# Minibinder substitutions against a pyrophosphokinase

The target is 2-amino-4-hydroxy-6-hydroxymethyldihydropteridine pyrophosphokinase from Candidatus Pelagibacterales.

Target sequence: MLGTRKKKNQVIYLIAIGSNSTSRFGSPVKNLRKSIKFIENKNIQVIKKSSIYISPPKDFVRAGGIFYNAVLMVNTLLKPMALLRELKKIEVAMGRYKHKKNTSRTCDLDILLHKSQEVISESETDLTCFIPHPEMCNRNFVMIPLAEICPTWIHPLEEKSILSIVKRKFFTDRLYKGTNVL

Starting binder: MTKAQQAELAFLIQVEAQAMDEEDFALFIESLKNATVIPIEDGKRTPRPIALTDEEFEEALRQGLEEAKRQ

Modelled complex:
């Protein structure tokens, strides 16, 4: 008998991670690696990690640093709102500042997709959870990493695979797929 | 690599040369030197890596470091 009963209620999510600044943890790549360690400490199992993608700024304007993005596939017992709250706690712990003077982002963590639920819209006081993430299909730095790790995953509103969506969108912005690993 | 892409790489190098410590910058340079570019062409939507040539990368590196020194 395998230990499968303990995982019967677990749900797979896709999560976006991003960083555009140095922090007490180091470079943006180190911030992303650290965010994964914080995630794992919340009893959230990381199953897959994409490569790290670098987004050049448009018109060579640096408005908060160069963006570094990846996506994760995770497994957890947490329901969508509970997962979102834990991700927001990690952002705060890593130094996501609310100062108007600080436009840099140490780390951003977003829920993209939920494997077993098609659409979620939940609100509490100052936090709203939308699944699918409402902007994901317009972001090459989300969709291209998703195509790397879960190309056949069906987006519940588009009713198409991630790879199919990427092929039909005309993303014009360039990405650099770097070789540093998460 | 196009002239515009080379200028783009030089800018990335310039920015991170000013932002990162020596250890992190070396890791960034190694990662970027071996990076693949994901271009989006008309009619070709599948990401395909296009490796940078060493000569093109070294020119972008030289330009980025020189500009970082001017800042």
């Amino acid at each position: 008998m395998l230990g499968t009963r303990k995982k019967k209620n677990q749900v797979i999510y896709l999560i976006a991670i991003g960083s555009n600044s140095t922090s007490r943890f180091g470079s943006p790549v180190k911030n992303l690696r650290k965010s994964i360690k914080f995630i794992e400490n919340k009893n959230i199992q990381v199953i897959k990690k994409s490569s790290i993608y670098i987004s050049p700024p448009k018109d060579f304007v640096r408005a908060g640093g160069i963006f570094y993005n990846a996506v994760l596939m995770v497994n957890t017992l947490l329901k969508p709102m509970a997962l979102l709250r834990e991700l927001k706690k990690i952002e705060v712990a890593m130094g996501r500042y609310k100062h108007k003077k600080n436009t840099s982002r140490t780390c951003d963590l977003d829920i993209l997709l939920h494997k077993s639920q098609e659409v979620i819209s939940e609100s509490e006081t100052d936090l709203t959870c939308f699944i699918p993430h409402p902007e994901m299909c317009n972001r090459n730095f989300v969709m291209i990493p998703l195509a790397e790790i879960c190309p056949t995953w069906i987006h519940p509103l588009e009713e198409k695979s991630i790879l199919s969506i990427v092929k039909r969108k005309f993303f014009t912005d360039r990405l650099y797929k770097g070789t540093n690993v998460l | 690599m196009t002239k515009a892409q080379q200028a783009e790489l030089a800018f990335l190098i310039q920015v991170e040369a000013q932002a990162m410590d020596e250890e992190d910058f070396a890791l960034f340079i190694e990662s970027l030197k071996n990076a693949t570019v994901i271009p989006i062409e008309d009619g070709k939507r599948t990401p395909r890596p296009i490796a940078l040539t060493d000569e093109e990368f070294e020119e972008a590196l030289r330009q980025g470091l020189e500009e970082a020194k001017r800042q």

All structures here are predicted, and each outcome comes from comparing modelled interfaces rather than from measurement.

## Round 1: S31I/I40F

With S31I/I40F, predicted binding is essentially unchanged. In the binder's second helix, Ser31 hydrogen-bonds to the backbone of target Thr179 and Asn180, whereas isoleucine leans against target Val29 and Val181. At loop position 40, phenylalanine extends the contact with target Phe171 to Phe170 and Thr172. The added hydrophobic contact may simply offset the lost hydrogen bonds. The starting binder remains the parent sequence.

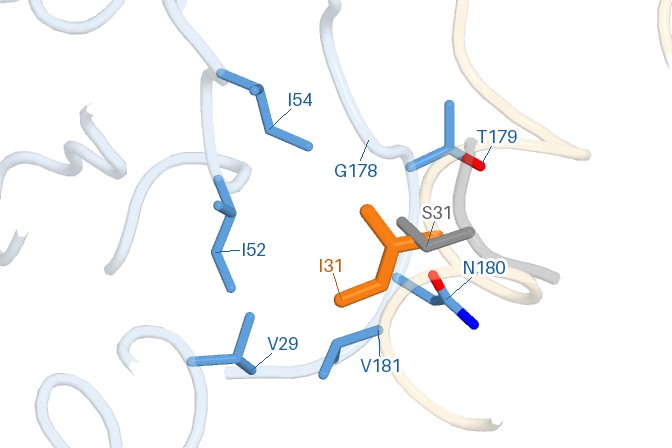
S31I near target Val29, Thr179, Asn180 and Val181, with the old side chain gray, the new one orange and target residues blue. Throughout, dashed lines are the polar contacts of just the one model drawn; the text counts only contacts that most of the models share.

## Round 2: F11Y/R45D

F11Y/R45D ranks about level with the parent sequence and is not kept. Tyr11, in the first helix, rests against target Pro57 and Phe60 just as phenylalanine does, so either ring seems to suit this nonpolar patch. At loop position 45, aspartate gives up arginine's contact with target Phe170 and only grazes target Lys167.

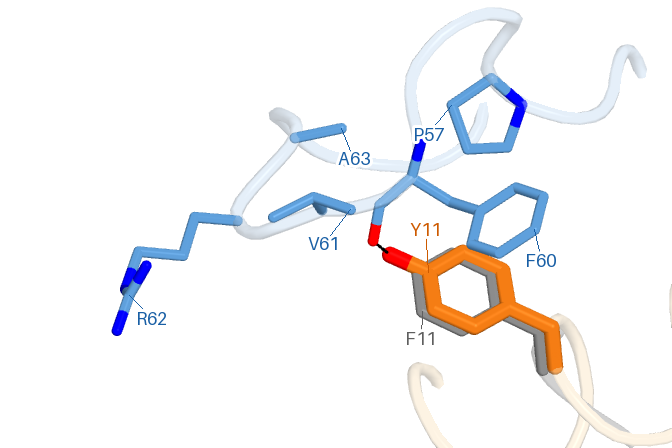
F11Y beside target Pro57 and Phe60.

## Round 3: I40N/R45N

I40N/R45N ranks better and becomes the parent sequence. Binder Asn40 lets go of target Phe171 and finds no lasting partner. Binder Asn45 leaves target Phe170 to settle against Ile144 and Val166, hydrogen-bonding to the backbone of Val166 and Lys169. A short amide is well suited to pairing with exposed backbone, making Asn45 the likelier contributor, though neither substitution is tested alone.

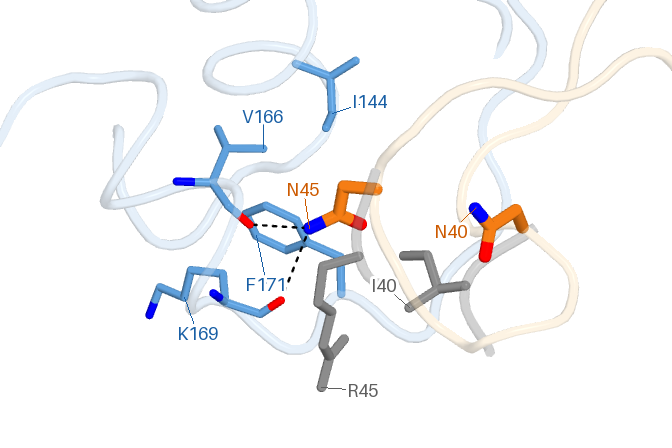
R45N and I40N near target Ile144, Val166, Lys169 and Phe171, with the old binder laid onto the new pose.

## Round 4: M20R/N40F

Predicted affinity is far lower for M20R/N40F, which is discarded. The binder's loop residue Met20 only brushes the target, while arginine lies against target Ser27 and Pro28 and hydrogen-bonds to Thr22. Position 40 stays unengaged, and binder Asp24 stops resting against target Lys30. Arginine might be unwelcome near that lysine, but the contacts do not explain so large a drop.

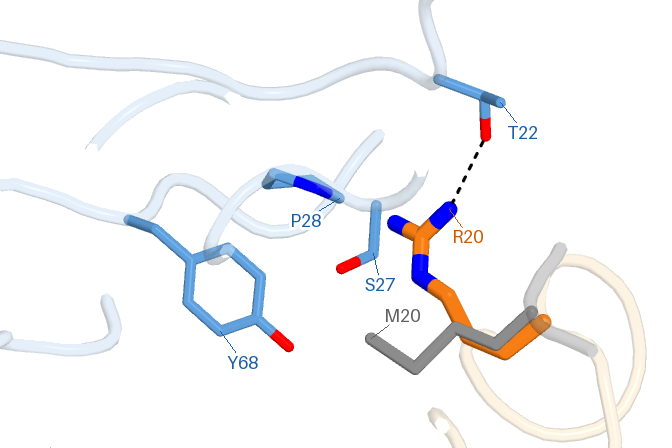
M20R among target Thr22, Ser27, Pro28 and Tyr68.

## Round 5: A7E/V37F

A7E/V37F ranks worse, so the parent sequence stands. Glu7, in the first helix, loses alanine's faint contact with target Phe60. On the binder's strand, Phe37 meets the same target residues as valine, Arg174 and Tyr176, so its bulk recruits no new partner. Binder Asn45 also trades target Ile144 for Phe171, perhaps reflecting a shift in the neighboring loop.

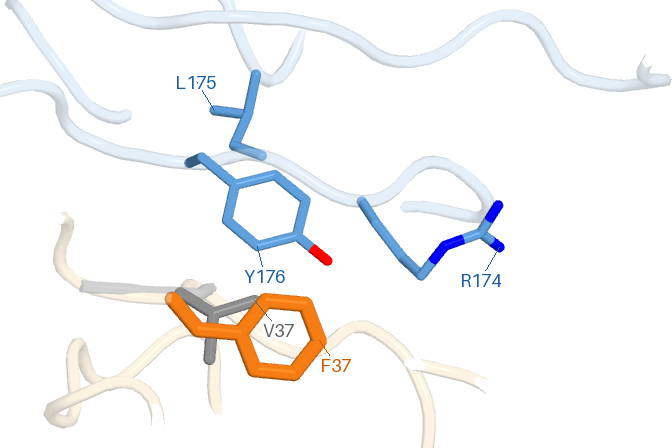
V37F against target Arg174, Leu175 and Tyr176.

## Round 6: E8A/P39A

E8A/P39A makes predicted binding much weaker and is dropped. Glu8, in the first helix, forms a salt bridge with target Arg174 and a hydrogen bond with Tyr176, and alanine can make neither. Binder Ala39 touches target Arg174, but Asn45 loses its hold on target Ile144 and Val166. Both the missing carboxylate and a loop loosened by removing proline could contribute.

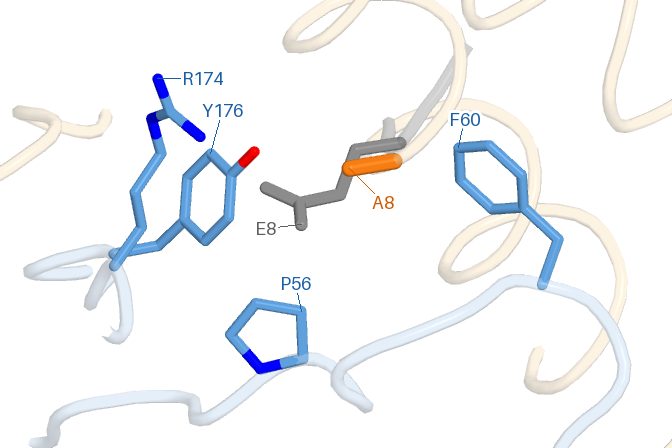
E8A facing target Pro56, Phe60, Arg174 and Tyr176.

## Round 7: D24E/T36E

Predicted affinity is higher with D24E/T36E, and both substitutions enter the parent sequence. On the binder's strand, Glu36 preserves threonine's backbone pairing with target Lys177 and adds a salt bridge to that lysine. In the second helix, Glu24 hydrogen-bonds to target Ser27 but lacks aspartate's salt bridge with Lys30. One ion pair thus replaces another. The new pair may help by reinforcing the strand pairing, although the two effects cannot be separated.

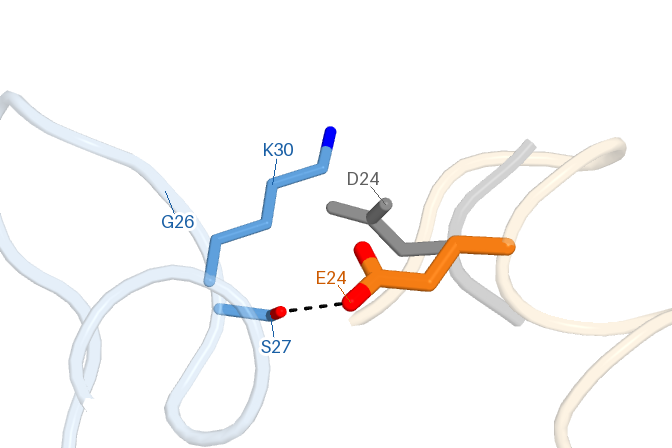
D24E near target Gly26, Ser27 and Lys30.

## Round 8: E16L/V37S

E16L/V37S ranks far worse and is rejected. The variant has no reliable predicted placement, so only the parent's contacts offer clues. Glu16, in the first helix, touches target Ile66 and hydrogen-bonds to Tyr68, a bond leucine cannot form. Serine at strand position 37 offers less nonpolar surface to target Arg174 and Tyr176. Together with round 5, this tentatively favors valine there.

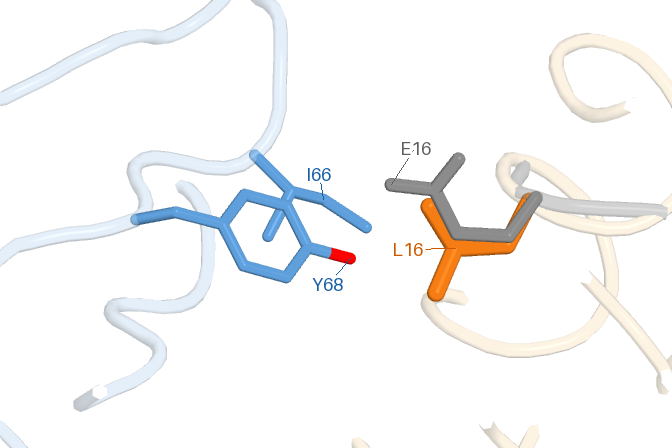
E16L by target Ile66 and Tyr68, with the variant laid onto the earlier design's pose.

## Round 9: L12R/E30T

For L12R/E30T, predicted binding is far weaker, and the parent sequence is retained. How the variant would sit is uncertain. Leu12, in the first helix, nestles among target Pro56, Ile66 and Tyr176, a largely hydrophobic site that probably accommodates a long, charged side chain poorly. Glu30, in the second helix, only skims target Thr179, making it the less obvious cause.

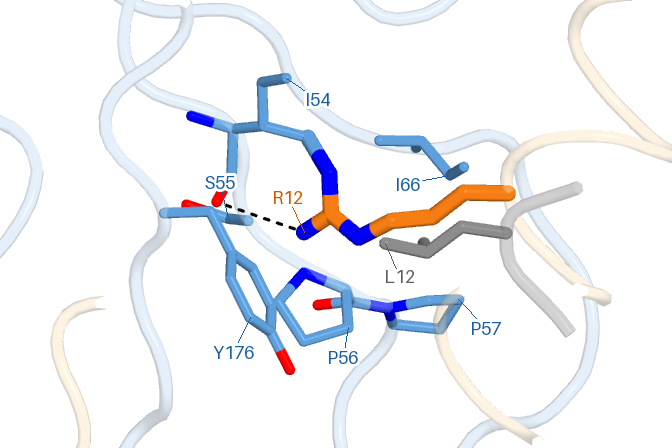
L12R amid target Ile54, Pro56, Ile66 and Tyr176.

## Round 10: A35V/P39E

A35V/P39E gives much lower predicted affinity and is set aside. Just before the binder's strand, Val35 makes firmer contact with target Tyr176 than alanine does, but binder Leu9 and Leu12 both lose that ring. Valine may be displacing more useful partners. Just after the strand, Glu39 loses proline's light contacts with target Phe171, Asp173 and Arg174, and may leave the loop less constrained.

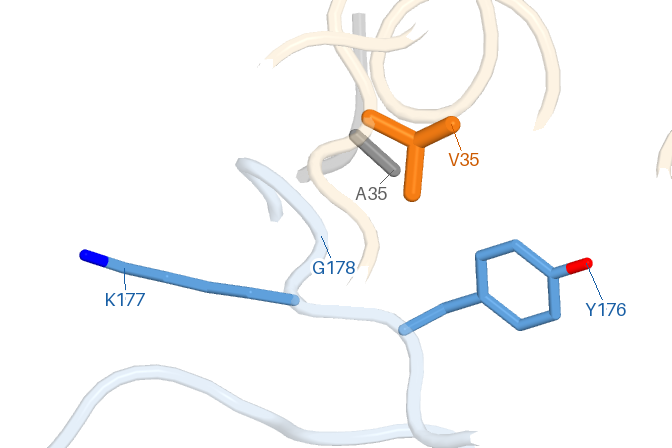
A35V next to target Tyr176, Lys177 and Gly178.

## Round 11: L12T/E30R

L12T/E30R ranks well below the parent sequence and is not adopted. Its position on the target cannot be modelled with confidence. Threonine is shorter and more polar than binder Leu12, so it probably underfills the site formed by target Pro56, Ile66 and Tyr176. The charge reversal at binder position 30 could also matter, since the target is rich in lysine and arginine.

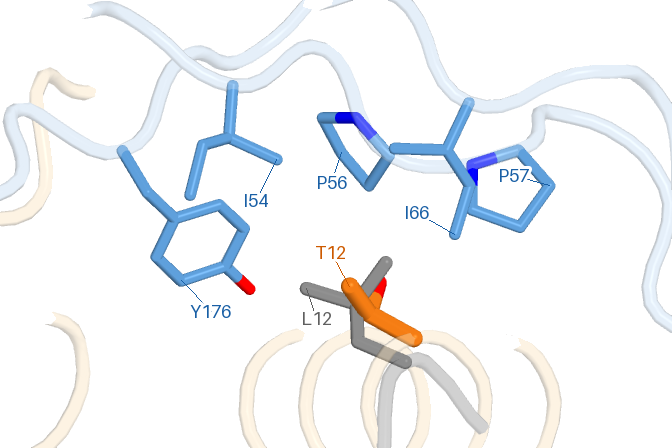
L12T within reach of target Pro56, Ile66 and Tyr176.

## Round 12: S31I/E36L

Predicted binding becomes much weaker with S31I/E36L, and neither substitution is kept. Binder Ile31 again exchanges hydrogen bonds to target Thr179 and Asn180 for contact with Val29 and Val181. Binder Leu36 keeps the backbone pairing with target Lys177 but cannot form the salt bridge. Because S31I appears in round 1 without a net penalty, suspicion falls on E36L, though that round has a different parent and partner substitution.

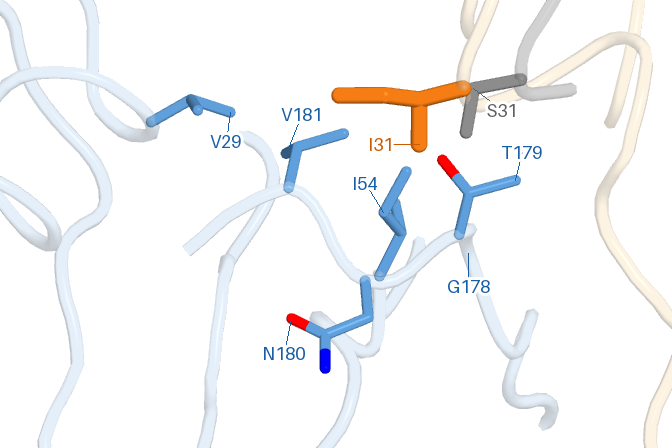
S31I between target Val29, Thr179, Asn180 and Val181.

## Round 13: F11A/A35K

F11A/A35K ranks far worse, leaving the parent sequence in place. Removing the binder's ring at position 11 gives up contact with target Pro57 and Phe60, and binder Glu8 draws less close to target Arg174 and Tyr176. Binder Lys35 gains a backbone hydrogen bond with target Lys177 but brings like charges together. The lost ring is a plausible cause, although enlarging Ala35 also accompanies the drop in round 10.

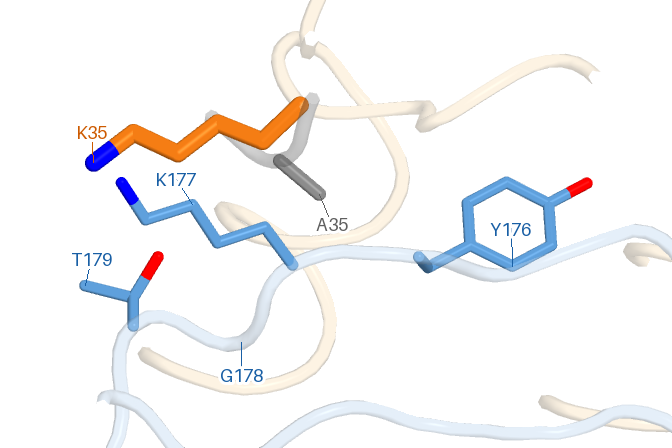
A35K alongside target Tyr176, Lys177, Gly178 and Thr179.

## Round 14: L12V/N45R

With L12V/N45R, predicted affinity is far lower, and the variant is discarded. Binder Val12 still touches target Pro56 and Ile66 but no longer reaches Tyr176, suggesting that length matters as well as hydrophobicity. Restoring arginine at binder position 45 removes the hydrogen bonds to the backbone of target Val166 and Lys169, leaving only a glancing contact with Lys167. Either loss could account for the result.

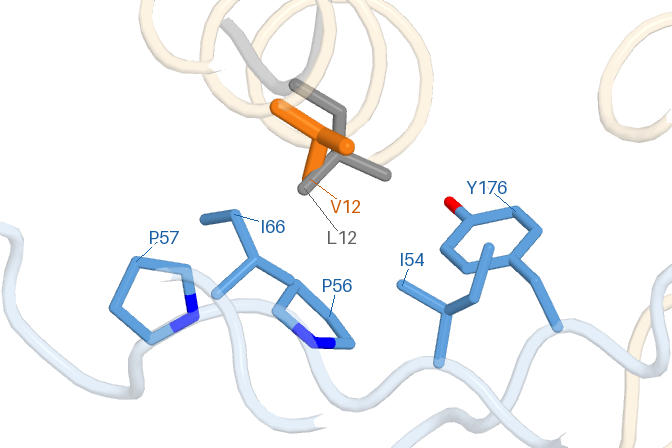
L12V near target Pro56, Ile66 and Tyr176.

## Round 15: E24K/I38H

E24K/I38H yields far weaker predicted binding and is not carried forward. No dependable arrangement emerges for this complex. In the parent sequence, strand residue Ile38 pairs with the backbone of target Leu175 and fits against Tyr53, Ile144 and Leu175, a hydrophobic surface likely to disfavor polar histidine. Binder Lys24 would replace the carboxylate bonded to target Ser27 with a positive charge near Lys30.

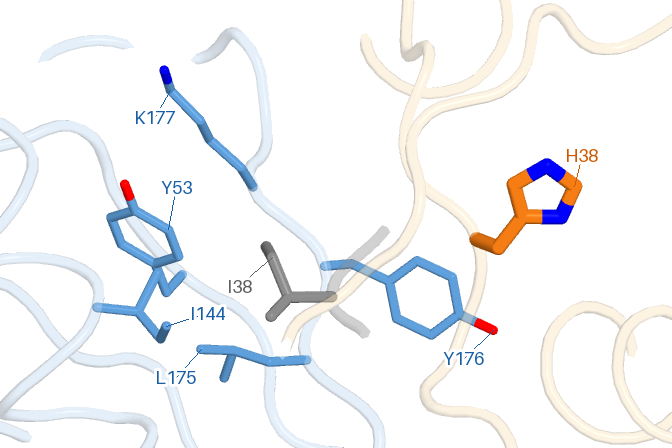
I38H by target Tyr53, Ile144 and Leu175, with the variant laid onto the earlier design's pose.

## What the predictions favor

The best design comes from round 7 and carries D24E/T36E/I40N/R45N. It ranks far better than the starting binder, and its interface is predicted with confidence.

Final binder: MTKAQQAELAFLIQVEAQAMDEEEFALFIESLKNAEVIPNEDGKNTPRPIALTDEEFEEALRQGLEEAKRQ

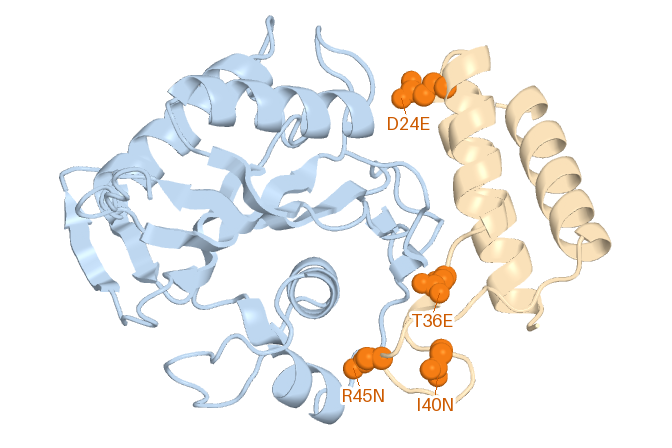
The final complex, with the target pale blue, the binder pale orange and the side chains that differ from the start shown as orange spheres.

The predictions favor a helix and a strand converging on target Tyr176, though paired substitutions make each positional preference an inference. The binder's first helix calls for an aromatic ring at 11 against target Pro57 and Phe60, and leucine at 12 reaching target Pro56, Ile66 and Tyr176. Flanking glutamates at 8 and 16 engage target Arg174, Tyr176 and Tyr68.

The binder's strand is best served by glutamate at 36 for target Lys177, a compact valine at 37, and isoleucine at 38 for target Tyr53, Ile144 and Leu175. Asparagine at 45 ties the following loop to the target backbone at Val166 and Lys169. In the second helix, an acidic residue at 24 and serine at 31 supply hydrogen bonds, with weaker evidence that they are required.

The modelled results argue against shortening or charging binder Leu12, removing the ring at 11, enlarging Ala35, replacing Pro39, or stripping the acids at 8, 16 and 36. New positive charges appear only in variants that rank far worse, so they warrant caution on this basic target.